User: The target is a DUF2190 family protein from Paracoccaceae.

Target sequence: MERNTEWRNGQSVAVDLAAGAKTFLGTLVVLDAGYAKAGFADPAVVCVGIAKTTVDNTDGADGDVKVVAEKGTYKLDNATVGDAITRVDIGKPCFVLDATTVAKTDGGAARAQAGIVFAVDGNSVWVTI

Starting binder sequence: SNFDYNFSPGQREIQRRFENLLQRMQREGASEESEEELREILLDASDRFPDDPEFPQQMGPILMQIIQLLEEWRASQ

Folding the sequences together gives this model.
Amino acid sequence: MERNTEWRNGQSVAVDLAAGAKTFLGTLVVLDAGYAKAGFADPAVVCVGIAKTTVDNTDGADGDVKVVAEKGTYKLDNATVGDAITRVDIGKPCFVLDATTVAKTDGGAARAQAGIVFAVDGNSVWVTI
Amino acid sequence: SNFDYNFSPGQREIQRRFENLLQRMQREGASEESEEELREILLDASDRFPDDPEFPQQMGPILMQIIQLLEEWRASQ
């Protein structure tokens, strides 16, 4: 019997959006001190997946609205030249550079882990978050 | 999830390798050998199916389970 129960009941999670934040459908979501933001380079945030909706809290307080983030394997933009993910990085962690981009290294303790590199497709990277 | 839909015979072979790895990790625990095997399977898939965007998406659920077990193992070291 195939179980369609999500891993840990938490494949998708609804998280409180930070004051002033906006998240776009299909982009990385991180938790910064318990509130969601679009992905950015910060070693203390936790990547929670890809936004399932575009949600705008630009004029709100912390937690006035929620965004649903979903874990999975997603195609993201690759960093440039010196930090670009290549074949040797397959199966290794990669790191949040911004809301659409992952990088090969943590930038000297400047970036949080996004997930594991599944495959590389030129300027794009399949990442399992 | 139904990993068998639209899979070629070679993709089914890769799927079975992921499944066998997961089952072994569930029975015996994760290890450095598990991590190395995961990378080997991923490299083989990348070499054989580089232009198939559907395959990475279809393998997501089993990969999440494997990665979770590896993360738990690393945390215990």

Reply: Every structure and binding outcome here is a prediction, with no experimental measurement behind it.

User: The first design carries G60S in the binder's third helix, where the glycine only grazes the target's T73. Tell me plainly whether this is predicted to help or harm binding.

Reply: It is predicted to help, and G60S is carried forward. The pose shifts, and the serine rests against T73, hydrogen bonding to both its side chain and its backbone. A small hydroxyl group probably suits this polar spot, where glycine has no side chain to offer.

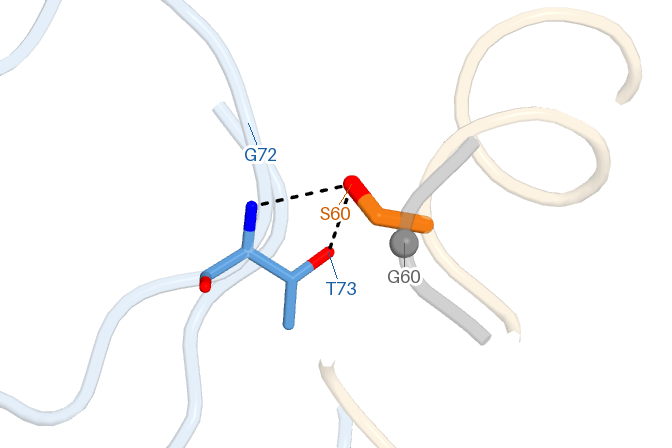
G60S beside the target's G72 and T73, with the old side chain gray, the new one orange and target residues blue. These views use one predicted model apiece and draw its polar contacts as dashes; the text goes by what most predictions agree on, which may be fewer bonds.

User: The binder's R39, in helix 2, hydrogen bonds to the target backbone at V88 and I90, close to the like-charged K92. Is complex formation predicted to be favoured or disfavoured by R39Y?

Reply: Strongly disfavoured. No reliable binding arrangement emerges, so there are no new contacts to describe. Arginine's reach and multiple hydrogen bond donors may matter more than any repulsion from K92.

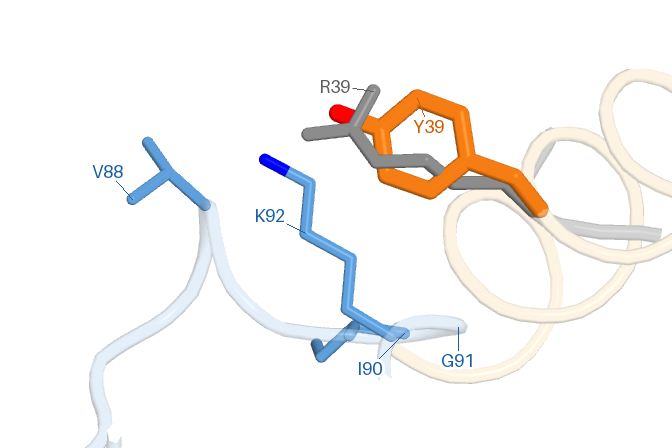
R39Y with the target's V88, I90, G91 and K92.

User: The binder's P56, in helix 3, lies against the target's F118 and W126. What consequence does P56L have for predicted binding?

Reply: Predicted binding becomes much weaker. Leucine touches the same two aromatic residues, while the binder's S60 loses its packing against the target's T73. The branched side chain may sit awkwardly, though the contacts hardly explain so large a drop.

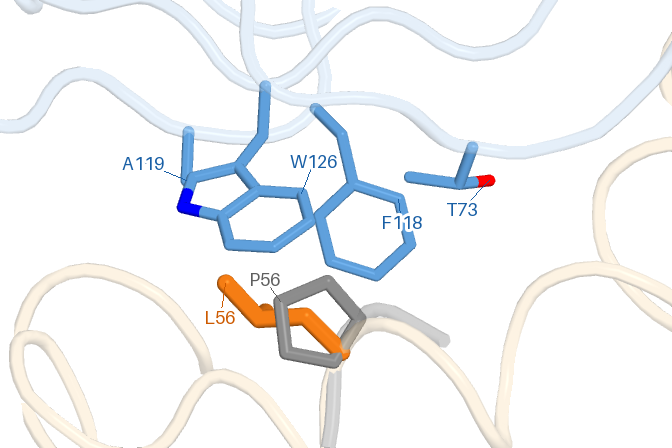
P56L with the target's T73, F118, A119 and W126.

User: E71, in the binder's helix 3, just brushes the target's Q113. Is the E71K variant predicted to bind less well than the running best?

Reply: No, comparable binding is predicted, and the running best stays. The lysine makes no lasting contact with the target, suggesting that charge matters little at this peripheral position.

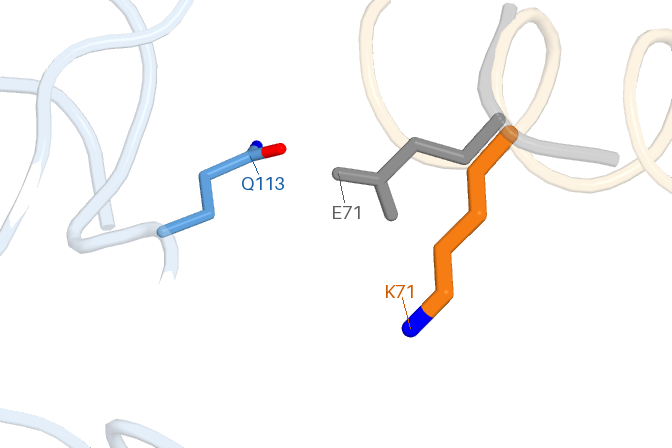
E71K with the target's Q113.

User: Back to the binder's P56, against the target's F118 and W126. Is P56S predicted to help or harm?

Reply: The prediction is that it harms. Serine still touches both rings, but the binder's M59 loses the target's F118, and the binder's D51 comes near the like-charged target residue D121. A small polar group probably covers this aromatic surface poorly.

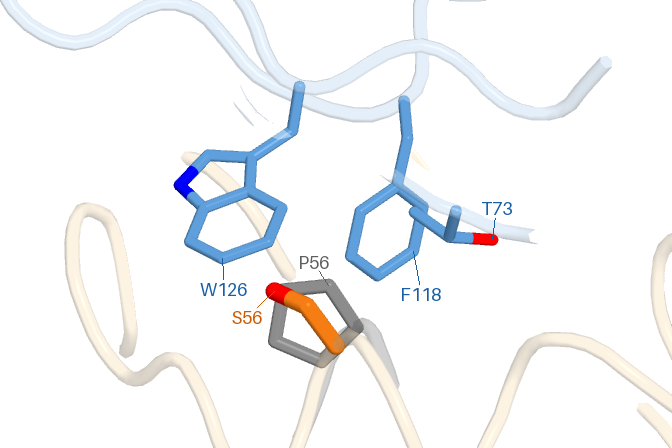
P56S with the target's T73, F118 and W126.

User: Does P56M, replacing that same proline beside the target's F118 and W126, favour or disfavour the modelled complex?

Reply: It favours it, and P56M joins G60S in the running best. Methionine keeps both aromatic contacts. The binder's S46 now meets the target's A119 and hydrogen bonds to the backbone of V120, while the backbone of the binder's P50 bonds to the target's W126. A flexible, unbranched chain may settle between the rings in a way leucine cannot.

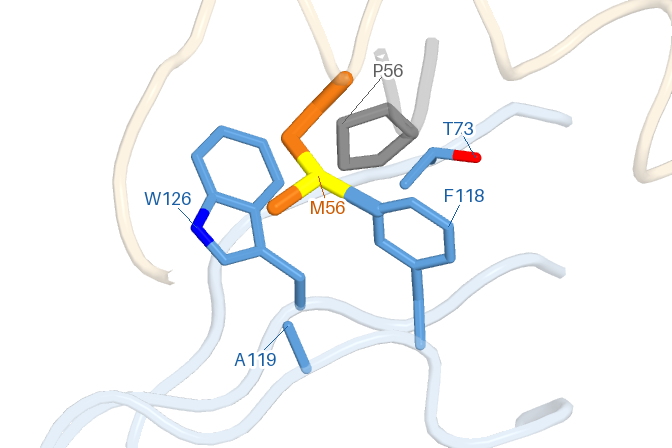
P56M with the target's T73, F118, A119 and W126.

User: Next door, the binder's Q57 makes only glancing contact with the target's T73. What does Q57R do to predicted binding?

Reply: Modelled binding becomes weaker. The arginine finds no stable partner, and the binder's D51 loses a hydrogen bond to the target's W126. The cost may therefore be indirect, through a disturbance of the nearby binder loop.

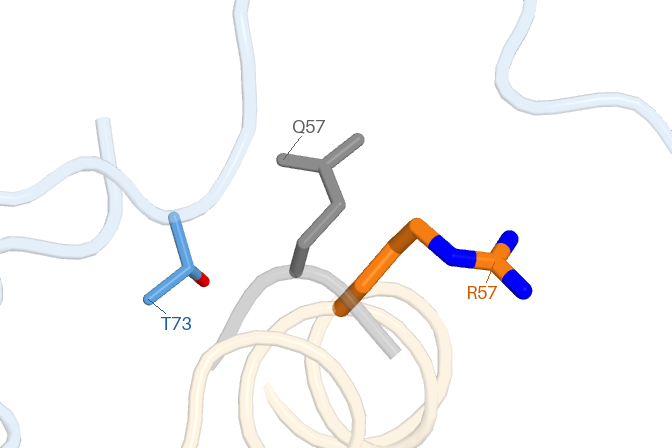
Q57R with the target's T73.

User: Q68, in the binder's helix 3, has no persistent contact with the target. Is the Q68G design expected to bind less well than the running best?

Reply: No, similar binding is expected, and the mutation is not kept. Glycine also stays clear of the target. It tends to loosen helices, but no cost is apparent here.

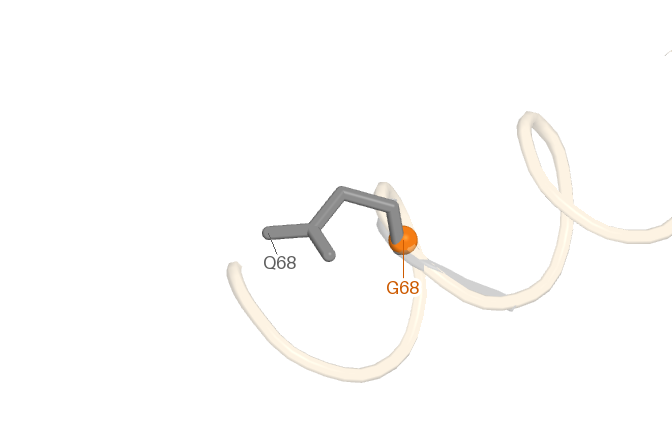
Q68G, with the old binder laid onto the new pose and no target residue close enough to draw.

User: The binder's M56 sits against the target's F118 and W126. Plainly, does M56V help or harm predicted binding?

Reply: It harms it. Valine touches both rings and also the target's T73, but the contacts that the binder's S46 and P50 gained with methionine disappear. A short, branched side chain seems to seat the binder less well, despite touching an extra residue.

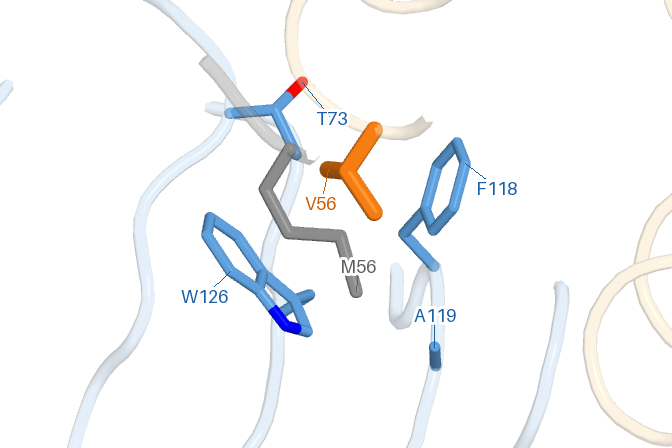
M56V with the target's T73, F118, A119 and W126.

User: E72, in the binder's helix 3, does not engage the target. Is complex formation predicted to be favoured or disfavoured by E72P?

Reply: Disfavoured. Proline makes no contact either, but the interface rearranges. Some contacts appear, including a hydrogen bond from the binder's E71 to the target's Q113, while the binder's S46 and P50 lose theirs to the target's V120 and W126. Proline lacks the backbone hydrogen that a helix needs, so it probably distorts this one.

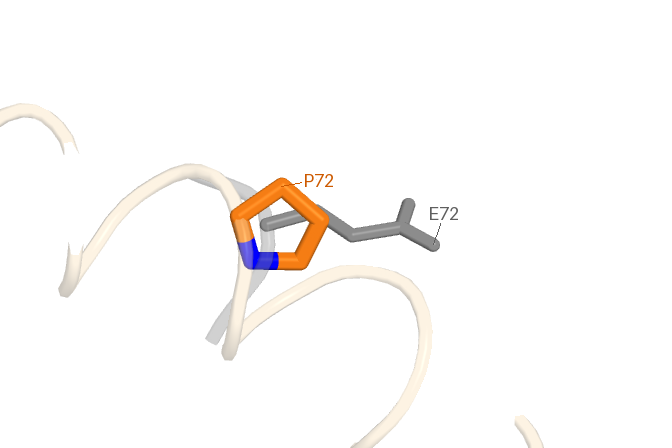
E72P, with the old binder laid onto the new pose and no target residue within drawing range.

User: The binder's M64, in helix 3, rests on the target's K71 and G72. What is the predicted consequence of M64T?

Reply: Computed binding becomes far weaker. Threonine only skims the target's G72, T128 and I129, and the binder's S46 and P50 lose contacts with the target's A119, V120 and W126. Methionine's length is probably needed to bridge the gap here.

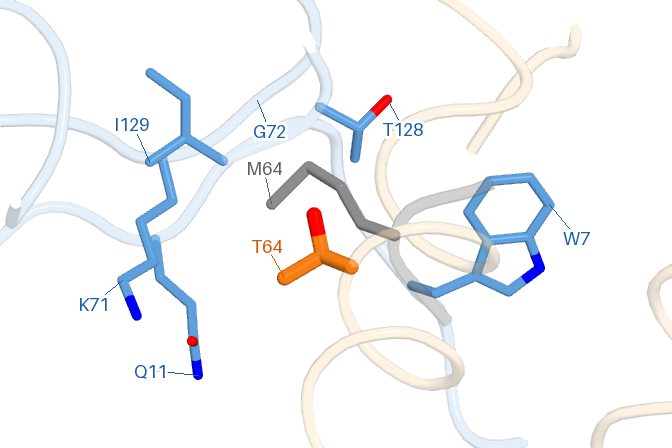
M64T with the target's K71, G72, T128 and I129.

User: Returning to the binder's M56 and its partners on the target, F118 and W126, is M56N predicted to give weaker binding than the running best?

Reply: Yes, weaker binding is predicted. Asparagine touches the same residues, so the contacts alone do not explain it. Its polar amide is presumably a poorer match for aromatic rings than methionine's long, nonpolar chain.

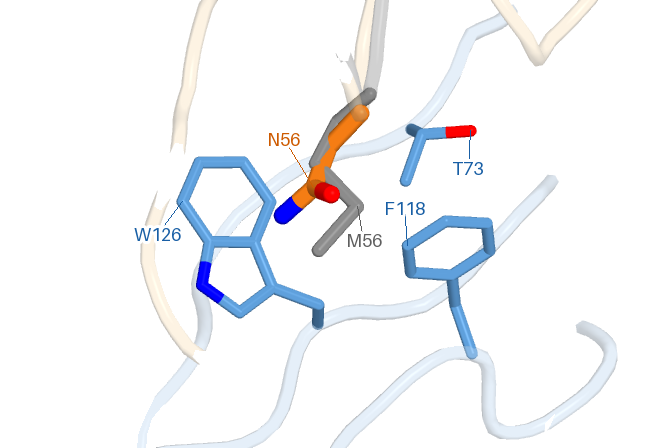
M56N with the target's T73, F118 and W126, the old binder laid onto the new pose.

User: I67, in the binder's helix 3, nestles against the target's I116 and T128. Is I67V predicted to help or harm?

Reply: It is predicted to do considerable harm. Valine keeps I116 but no longer reaches T128, and the binder's S46, P50 and D51 lose hydrogen bonds to the target's V120 and W126. Removing a single carbon apparently loosens a close fit, with effects across the interface.

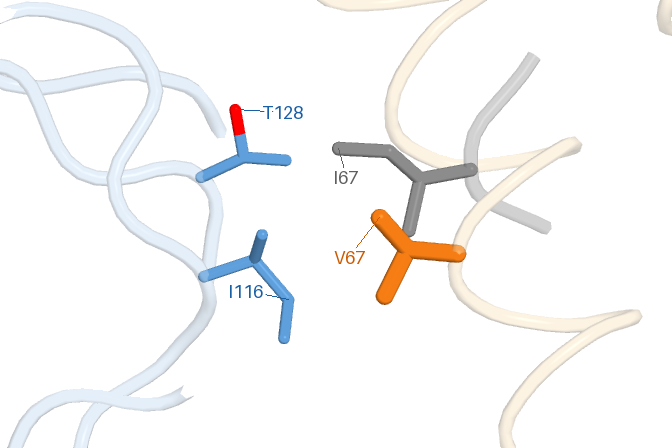
I67V with the target's I116 and T128.

User: The binder's P50, in the loop between helices 2 and 3, touches the target's D121 and bonds to W126 through its own backbone. Does P50V favour or disfavour the computed complex?

Reply: It favours it, so P50V is carried forward. Valine keeps both interactions and adds the target's A119. The binder's A45 and Q57 gain contact with the target's F118 and W126, respectively. The improved packing seems to outweigh losses at the binder's D51, which gives up a salt bridge to the target's K75 and contacts with D121 and W126.

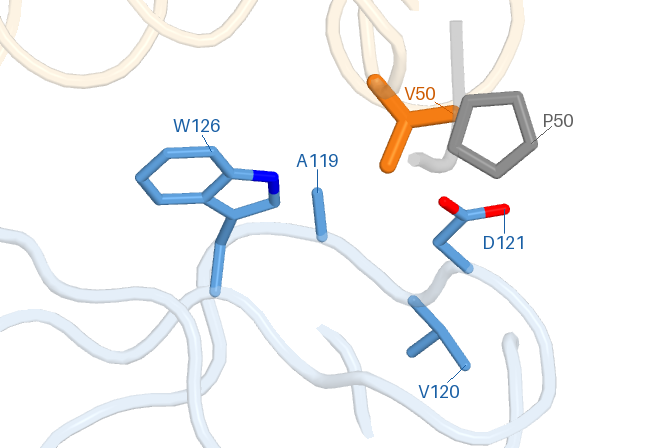
P50V with the target's A119, V120, D121 and W126.

User: P53, early in the binder's helix 3, leans on the target's W126. What consequence does P53D have for modelled binding?

Reply: Predicted binding becomes stronger, and P53D enters the running best. Aspartate stays against W126 and forms a salt bridge with the target's K75. It probably helps by supplying the negative partner that this lysine lost in the previous design.

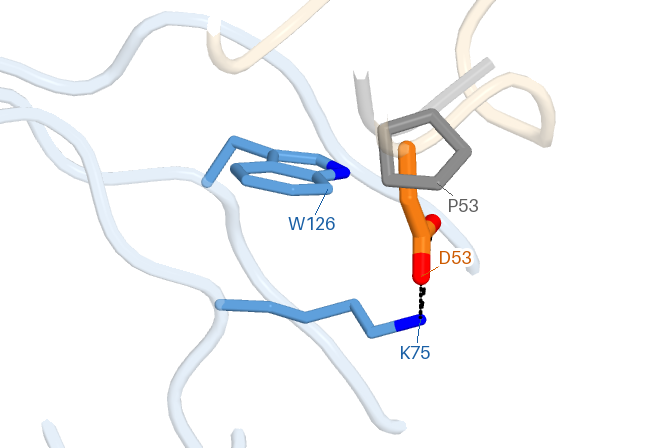
P53D with the target's K75 and W126.

User: The binder's L42, in helix 2, contacts the target's I90 and F118. Is the L42K design expected to bind less well than the running best?

Reply: No, about the same binding is expected, and leucine stays. Lysine keeps both contacts and hydrogen bonds to the target backbone at V117, while the binder's L63 loses the target's T128. Lysine's hydrocarbon stem can plausibly stand in for leucine, with the gain and loss cancelling.

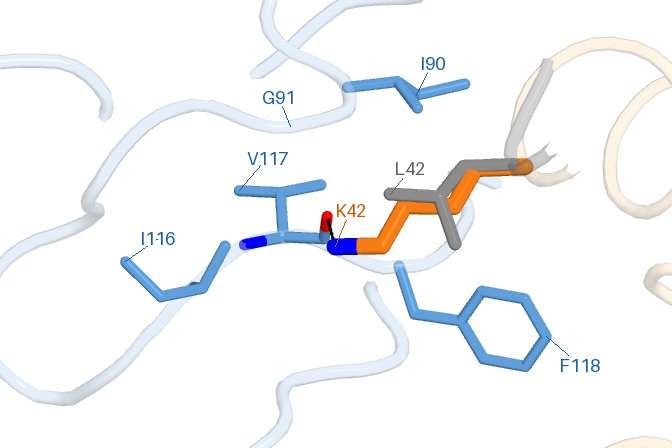
L42K with the target's I90, V117 and F118.

User: F7, in a loop near the binder's N-terminus, makes no sustained contact with the target. Does F7L help or harm predicted binding?

Reply: Neither, really, and it is not adopted. Leucine does not engage the target either, so this position probably contributes little to the interface.

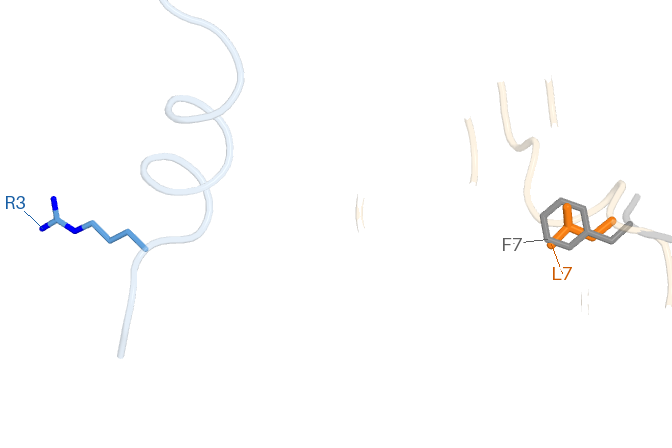
F7L with the target's R3.

User: The binder's L63, in helix 3, fits against the target's F118 and T128. Is complex formation predicted to be favoured or disfavoured by L63F?

Reply: Disfavoured. Phenylalanine keeps both and also reaches the target's I116, but the binder's A45 loses F118 and its I67 loses T128. The larger ring probably crowds its neighbours away from the target.

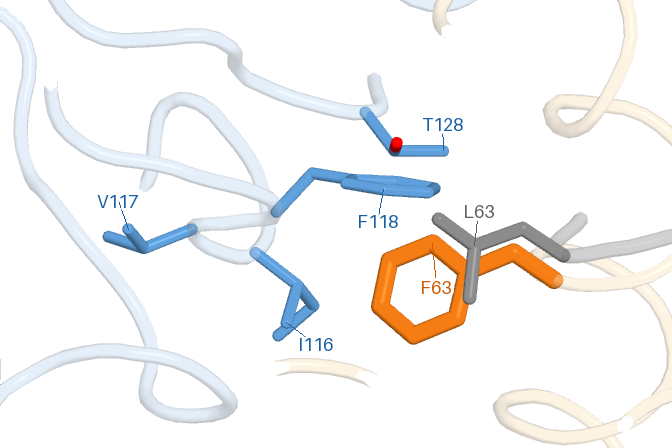
L63F with the target's I116, V117, F118 and T128.

User: A45, in the binder's helix 2, touches the target's F118. What does A45F mean for predicted binding?

Reply: Modelled binding becomes much weaker. The new ring touches F118, but the binder's F18 and M59 both lose that residue, and the backbone of its V50 no longer bonds to the target's W126. There seems to be too little room for a bulky side chain.

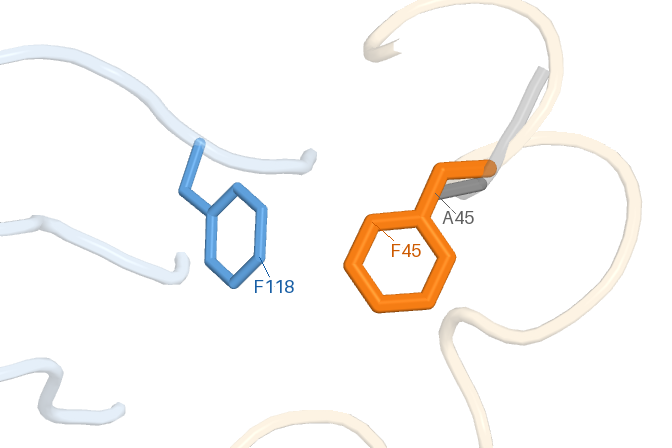
A45F with the target's F118.

User: Which design is best overall?

Reply: The one combining G60S, P56M, P50V and P53D. It is predicted to bind far better than the starting design, with a confidently modelled interface.

Final binder sequence: SNFDYNFSPGQREIQRRFENLLQRMQREGASEESEEELREILLDASDRFVDDDEFMQQMSPILMQIIQLLEEWRASQ

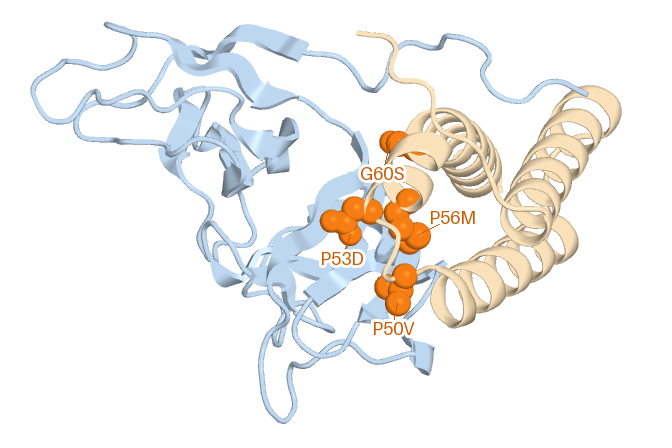
The whole final complex, with the target pale blue, the binder pale orange and side chains that differ from the start as orange spheres.

User: What does this target want from a binder?

Reply: The predictions favour closely fitted nonpolar side chains around the target's F118, W126, I116 and T128. On the binder, that means a small alanine at 45, valine at 50, leucine at 63 and isoleucine at 67. Flexible methionine does best of the residues tried at 56, and another at 64 reaches the target's K71 and G72.

Around that core, they favour well-placed polar groups on the binder: serine at 60 for the target's T73, aspartate at 53 for its K75, and arginine at 39 for its backbone at I90. Binder positions 7, 42, 68 and 71 tolerate the mutations tried, without predicted gain.

They argue against aromatic rings at binder positions 39, 45 and 63, shorter side chains at 64 and 67, branched or small polar ones at 56, arginine at 57, and proline within the helix at 72.